# Fitting a helical minibinder to the ribonuclease VapC

The starting design is an 87-residue minibinder that lays two helices against the bacterial ribonuclease VapC. Every structure and outcome here is a model's prediction, not an experimental finding.

Target sequence: MKAVLVDSDILIEVFRARDRAILVRWGKLSQSDTMVLCSPVNVAELWGGVLSHEQSSLNDLFAAMTCIPIDAEVGRRAGAYLKQYSKSHNVKLGDALIAATASIHNVELWTRNRRHYPMKDVAFY

Starting design: MSEEEKKKKKKLKAKRLKFSARLLLEKIDDMDDDFLEELYDQVKPLIKKLDPNAPNVPKGDRKKYLKEVFKELEEELEKILEELEEQ

This is the structural model for those sequences.
């Protein structure tokens, strides 16, 4: 069964409905049988920026997705990514955790910023 | 896949489509003609699947048509979600 992990920069554009190409692709993804995944990192990033009157809509967005929890295995993989890429590619903890989630669960990552994800075991949607 | 997992997946898809329909309905008056055309092309196959005799909508009527479609879609998906959540 196919699945896509959707990064925060994509979710922001979906939620704000400002990018035509992203909305069309979101529509096609939403109509498919593909599982649509997020990370607690994505949840935190979007909720950290939400306005009071937007909270119900943001809750509806995440209620329509499957949030993959971060466990110790994901944490260890993220740590390995930080060791390897932190200096060379300025990979941050959030990026490393998202990449590790995608890698361990063998799912494609949908993002606008592929340069944040130099990991060779991460496939992109 | 268990029947419970299939039901959960169906609920998630319905929630996504409902969220998307409401979002698009909210923004449709701000969309340019190129975006409306692309949305129509995306929606048309779904409508034809439900009603193979559905007519092709002329370009000038597509915004009004899509508003009706998204409103109906949101309502139908809400009914589906209510049914799926009942015991």
């Amino acid at each position: 069964m196919k699945a896509v992990l959707v990064d925060s920069d994509i979710l922001i554009e979906v939620f704000r409905a400002r990018d035509r190409a992203i909305l069309v692709r979101w529509g096609k993804l939403s109509q498919s049988d593909t599982m649509v995944l997020c990370s607690p990192v994505n949840v935190a990033e979007l909720w950290g920026g939400v306005l009071s009157h937007e909270q119900s809509s943001l809750n509806d967005l995440f209620a329509a997705m499957t949030c993959i929890p971060i466990d110790a295995e994901v944490g260890r993989r993220a740590g390995a990514y930080l060791k390897q890429y932190s200096k060379s590619h300025n990979v941050k903890l959030g990026d490393a955790l998202i990449a590790a989630t995608a890698s361990i669960h063998n799912v494609e990552l949908w993002t606008r910023n592929r340069r944040h994800y130099p990991m060779k075991d991460v496939a992109f949607y | 896949m268990s029947e419970e997992e299939k039901k959960k997946k169906k609920k998630l898809k319905a929630k996504r489509l409902k969220f998307s329909a409401r979002l698009l309905l909210e923004k449709i008056d701000d969309m340019d003609d190129d975006f409306l055309e692309e949305l129509y092309d995306q929606v048309k196959p779904l409508i034809k699947k439900l009603d193979p005799n559905a007519p092709n909508v002329p370009k000038g009527d597509r915004k009004k048509y899509l508003k009706e479609v998204f409103k109906e879609l949101e309502e139908e998906l809400e009914k589906i979600l209510e049914e799926l959540e009942e015991q």

On binder helix 1, R16 rests against the target's W26, S30, V36 and A64, while F19 meets the target's D60 and L61. On helix 2, F35 lies against the target's R20 and L23. Each design is compared with the parent sequence, the best so far, and only improvements are carried forward.

## The target surface around W26 and Q31

Q: What does S20→T + Q42→T do?

A: Predicted binding is improved, and both replacements enter the parent sequence. Binder T20 keeps serine's hydrogen bond to target W26 and adds packing there, plausibly through its extra methyl group. Binder T42 still meets target G27 and K28, but trades a hydrogen bond to target V24 for packing and gains a backbone hydrogen bond with target Q31. Neither replacement can be credited alone.

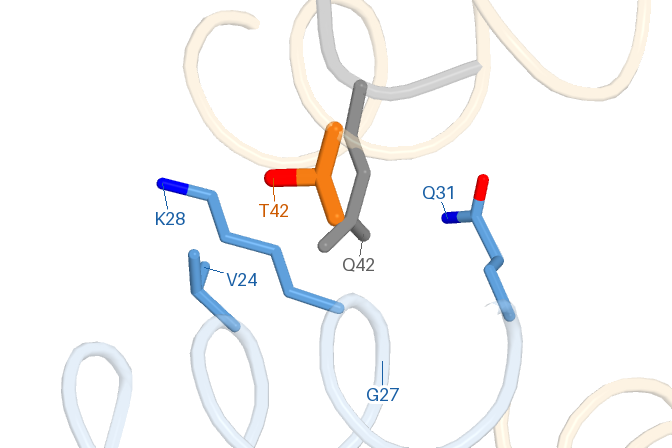
Q42→T beside target V24, G27, K28 and Q31, with the old side chain gray, the new one orange and target residues blue. In every panel, a dashed line is a polar contact in that particular model; the text goes by what most predictions agree on, which may be fewer bonds.

Q: How does L12→W + R16→W fare?

A: It is computed to be strongly unfavorable. Binder W12 reaches target T34, M35 and V36, and W16 keeps arginine's packing partners. However, binder K9 and K13 lose hydrogen bonds to the target backbone, suggesting that the bulky rings displace this stretch of helix.

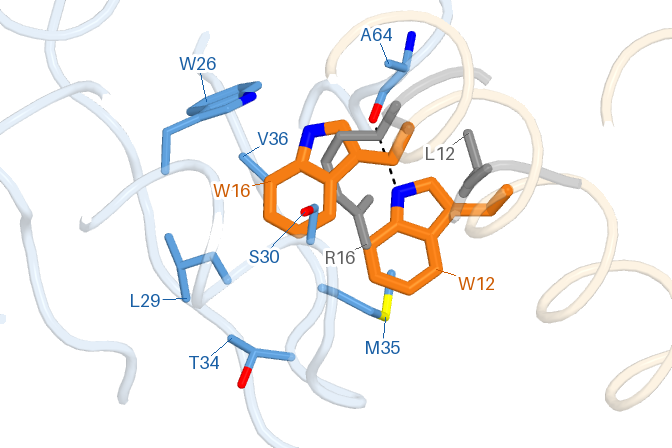
L12→W + R16→W with target W26, S30, M35, V36 and A64.

Q: What about K13→G + L24→R + D34→N?

A: Predicted binding is essentially unchanged. Glycine gives up binder K13's contacts with target Q31 and D33, including a salt bridge. New hydrogen bonds, from binder R24 to target Q31 and binder N34 to target R20, may compensate.

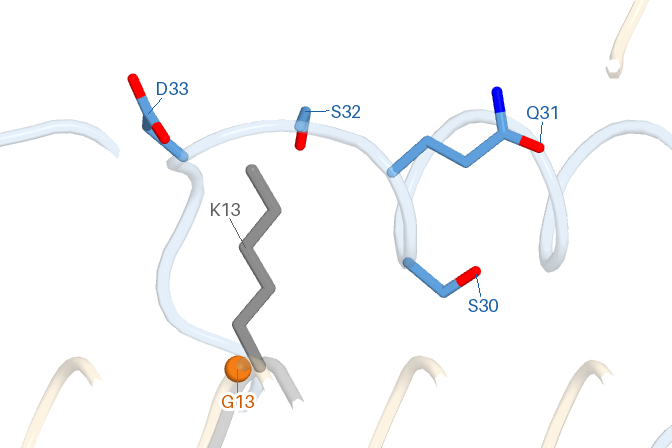
K13→G beside target S30, Q31, S32 and D33.

## Helix 2 and the target's R20

Q: What follows from F35→R + P45→F?

A: Predicted binding is sharply reduced. Binder R35 bonds to the backbone of target A17, but abandons phenylalanine's packing and brings a positive charge near target R20, which probably repels it. Binder F45 finds no lasting contact.

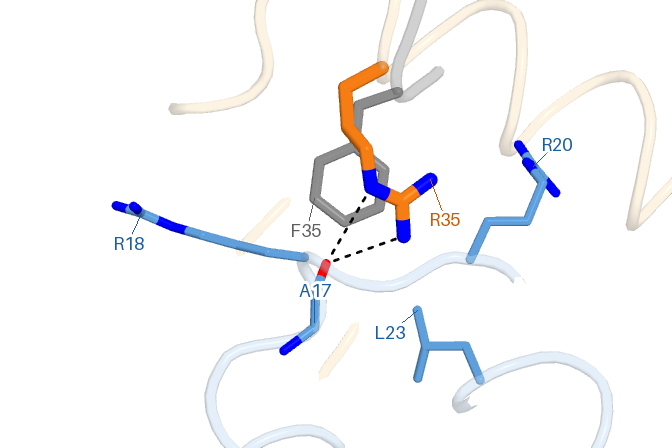
F35→R near target A17, R18, R20 and L23, with the old binder overlaid on the new pose.

Q: Where does L24→M + E38→D + L39→I lead?

A: The design is computed to be favorable and becomes the parent sequence. Binder I39 gains contact with target L23, which binder M24 also touches, while D38 preserves the salt bridge to target R20. Better burial of the target's leucine is a plausible reason.

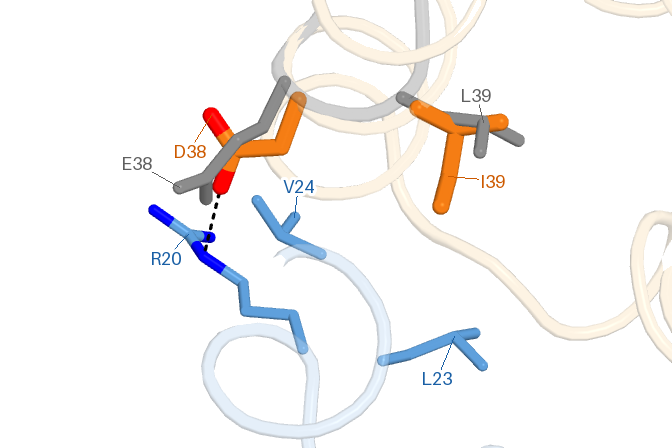
E38→D + L39→I with target R20, L23 and V24.

## Helix 1 across the target's W26

Q: How does R16→Q + F35→Y + L46→F compare?

A: Predicted binding is greatly reduced. Binder Q16 bonds to target S30 but loses arginine's contacts with target W26 and A64, which may be costly. Binder Y35 keeps target R20 and L23 but loses R18, and binder F46 settles against target Q31.

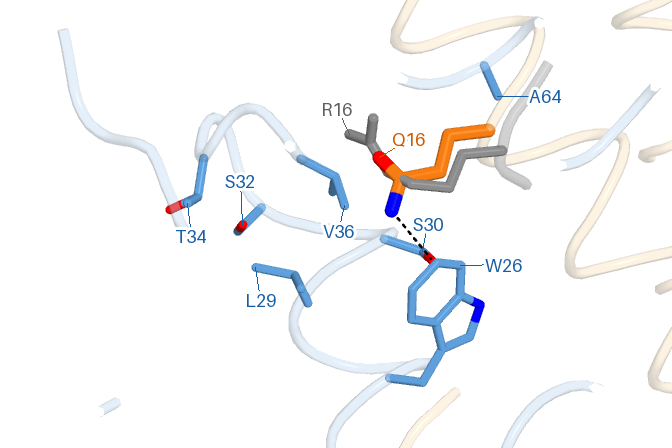
R16→Q among target W26, S30, V36 and A64.

Q: And L12→I + R16→I?

A: This pair is computed to be neutral. Binder residue 12 moves from target A64 to M35. Binder I16 loses arginine's hydrogen bond but retains its packing, including target W26 and A64, so nonpolar contact may matter more here than charge.

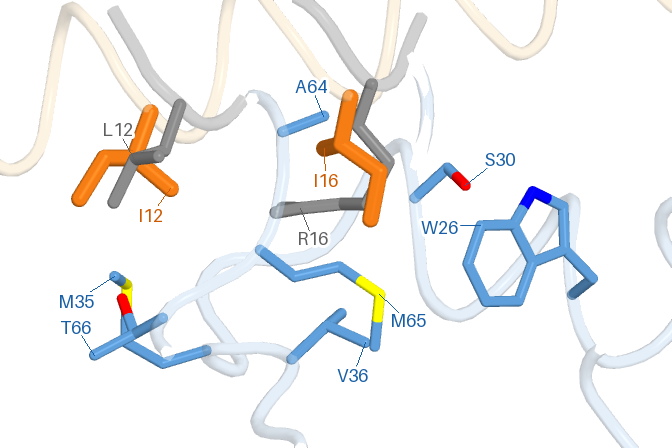
L12→I + R16→I with target W26, S30, M35, V36 and A64.

Q: What comes of F19→W + F35→I + T42→F?

A: Predicted binding stays about level. Binder W19 adds packing with target V14 and W26 and hydrogen bonding to S57, and binder F42 spreads over target G27, K28 and Q31. Meanwhile binder I35 loses target L23, and binder R16 loses target A64. Gains and losses may cancel.

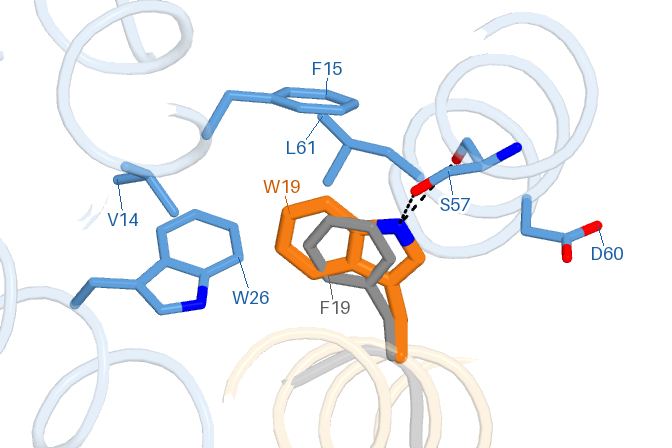
F19→W among target V14, F15, W26, S57, D60 and L61.

Q: What happens with T20→H + P45→H?

A: The result is computed to be highly unfavorable. Binder H20 touches target L23, W26 and G27 but lacks threonine's hydrogen bond. Binder D38, I39 and T42 all lose packing, as though the ring wedges helix 2 away. Binder H45 makes no stable contact, although removing proline could itself alter that helix.

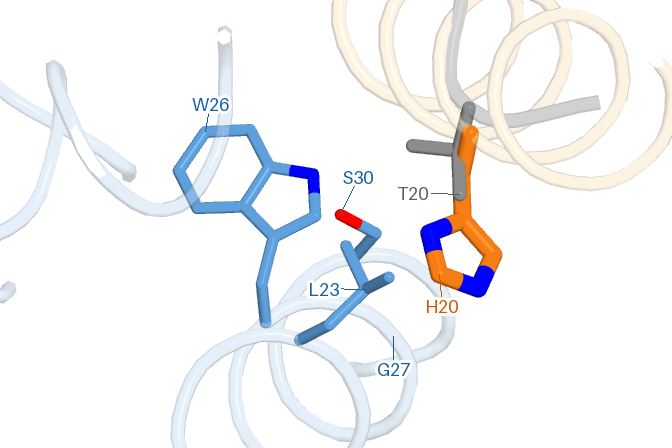
T20→H beside target L23, W26, G27 and S30.

## The target's A17–R20 region and the interface edges

Q: What is the effect of L17→I + F35→I?

A: Predicted binding is reduced. Binder I17 loses target S30, and binder I35 again misses target L23. A new salt bridge from binder D34 to target R20 apparently cannot repay the lost packing.

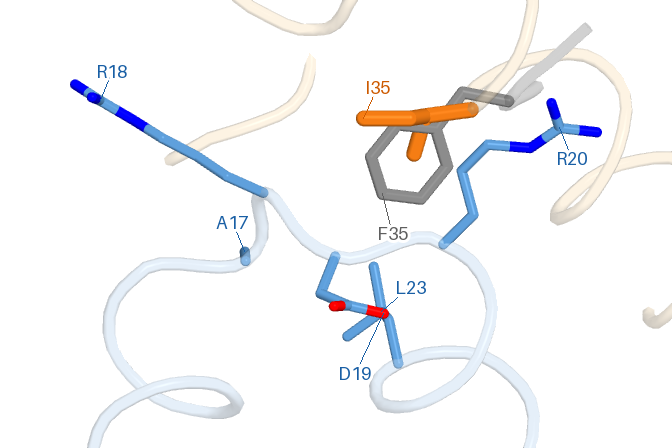
F35→I with target R18, R20 and L23.

Q: How does K9→R + R22→Q turn out?

A: It leaves predicted binding about the same. Binder R9 lies more fully against target M1 and M35, while binder Q22 only grazes target D60. Neither position is much engaged in the parent sequence, which may explain the tolerance.

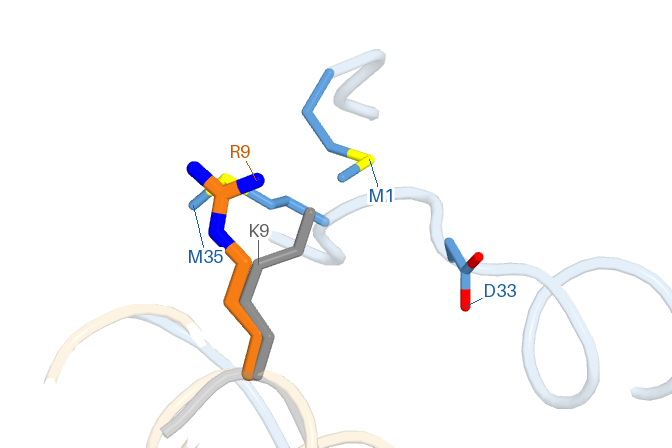
K9→R near target M1, D33 and M35.

Q: What should we expect from M24→L + F35→W + D38→W?

A: The combination is computed to be unfavorable. Both tryptophans touch target R20, but binder D38's salt bridge disappears. Binder L24 only brushes target L23, and binder I39 and T42 lose contacts, perhaps because the large rings hold helix 2 off the surface.

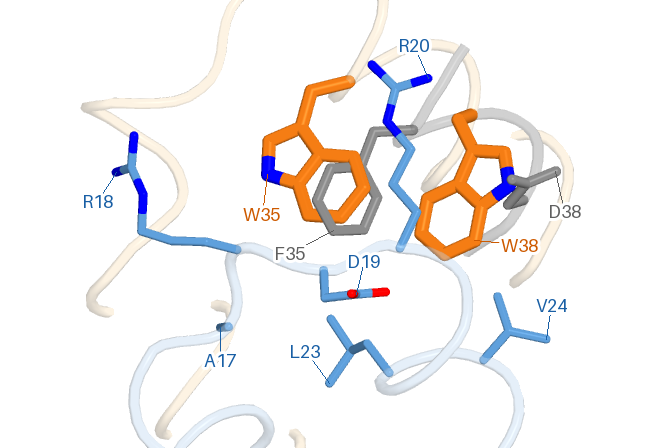
F35→W + D38→W against target D19, R20, L23 and V24.

Q: What does K9→V + L23→Q + V43→N bring?

A: Predicted binding is effectively unchanged. Binder Q23 exchanges packing against target V14 and A17 for a hydrogen bond to the backbone of target F15, possibly an even trade. Binder positions 9 and 43 remain marginal contacts.

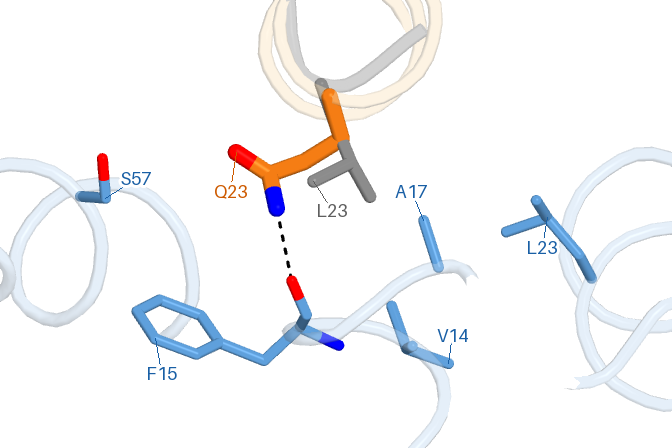
Binder L23→Q beside target V14, F15 and A17.

Q: How about K27→S + V43→I?

A: The design is computed to be roughly neutral. Shortening binder K27 removes most of its contact with target A17, suggesting that this contact contributes little. Binder I43, like valine, only skims target Q31.

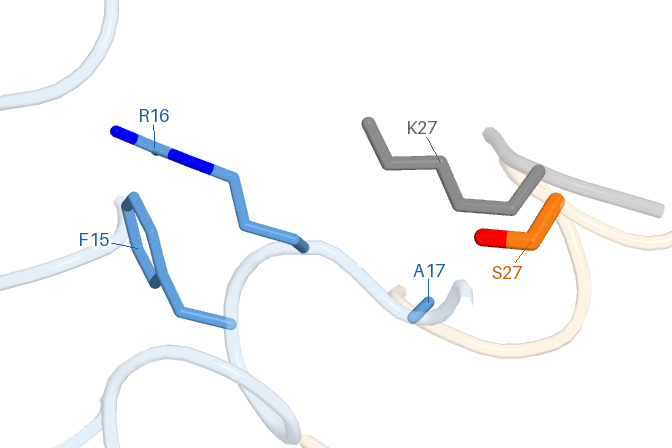
K27→S near target F15, R16 and A17.

Q: Where does M1→L + L23→F + F35→M leave us?

A: Predicted binding is reduced. Binder L1 gains packing with target M1, and binder F23 with target F15. However, binder M35 loses target R18, binder I39 loses target L23, and binder R16 loses its hydrogen bond to target A64. The cost cannot be assigned to one replacement.

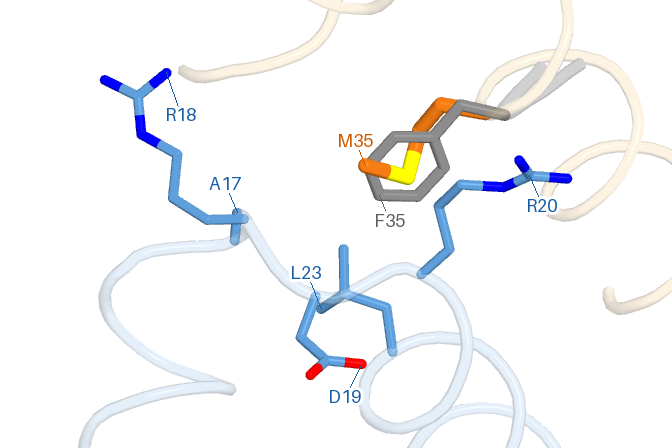
F35→M with target R18, R20 and L23.

Q: What results from L23→I + V69→A?

A: Predicted binding is improved, and the parent sequence takes both replacements. Binder I23 meets target V14 and A17 just as leucine does, and position 69, on binder helix 3, stays off the target. Binder T20 regains packing with target W26 and binder L46 adds a backbone hydrogen bond with target Q31, while binder D38 loses target V24. The contacts do not clearly explain the gain.

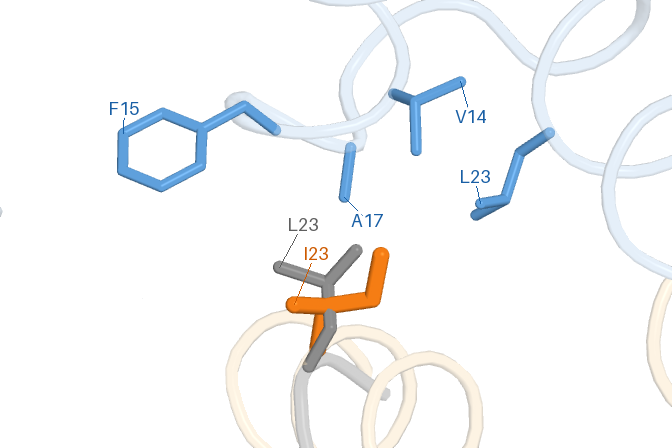
Binder L23→I beside target V14, F15 and A17.

## The whole interface

The best design carries S20→T + L23→I + L24→M + E38→D + L39→I + Q42→T + V69→A. Its predicted binding is greatly improved over the start, and its interface is modelled with confidence.

Final sequence: MSEEEKKKKKKLKAKRLKFTARIMLEKIDDMDDDFLEDIYDTVKPLIKKLDPNAPNVPKGDRKKYLKEAFKELEEELEKILEELEEQ

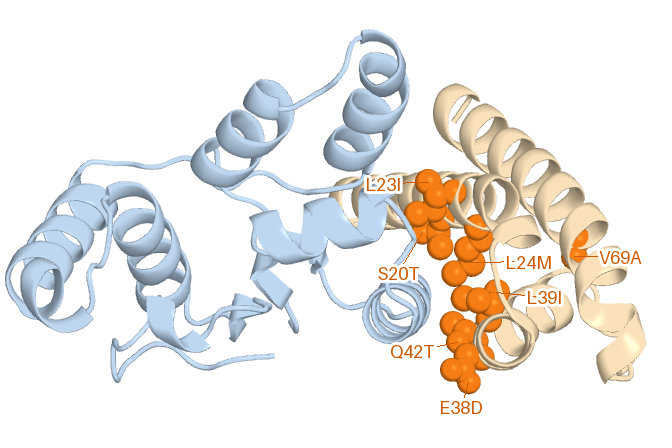
The final complex, with the target pale blue, the binder pale orange and side chains that differ from the start as orange spheres.

Because replacements always come in groups here, the needs of individual positions are inferences. On binder helix 1, the predictions favor arginine or isoleucine at 16, reaching target W26 and A64, and a small hydrogen-bonding threonine at 20. Phenylalanine or tryptophan fits at 19, and isoleucine suits 23, though glutamine is tolerated. Binder positions 9, 13, 22, 27 and 43 appear permissive.

Around target L23 and R20, the predictions favor binder F35, flanked by nonpolar M24 and I39, with an acidic residue at 38 for the salt bridge and a compact T42 farther along the helix. They disfavor designs with a positive charge at 35, histidine at 20, paired tryptophans at 12 and 16 or at 35 and 38, or a ring in place of binder P45. Above all, they favor preserving the packing against the target's W26 and L23.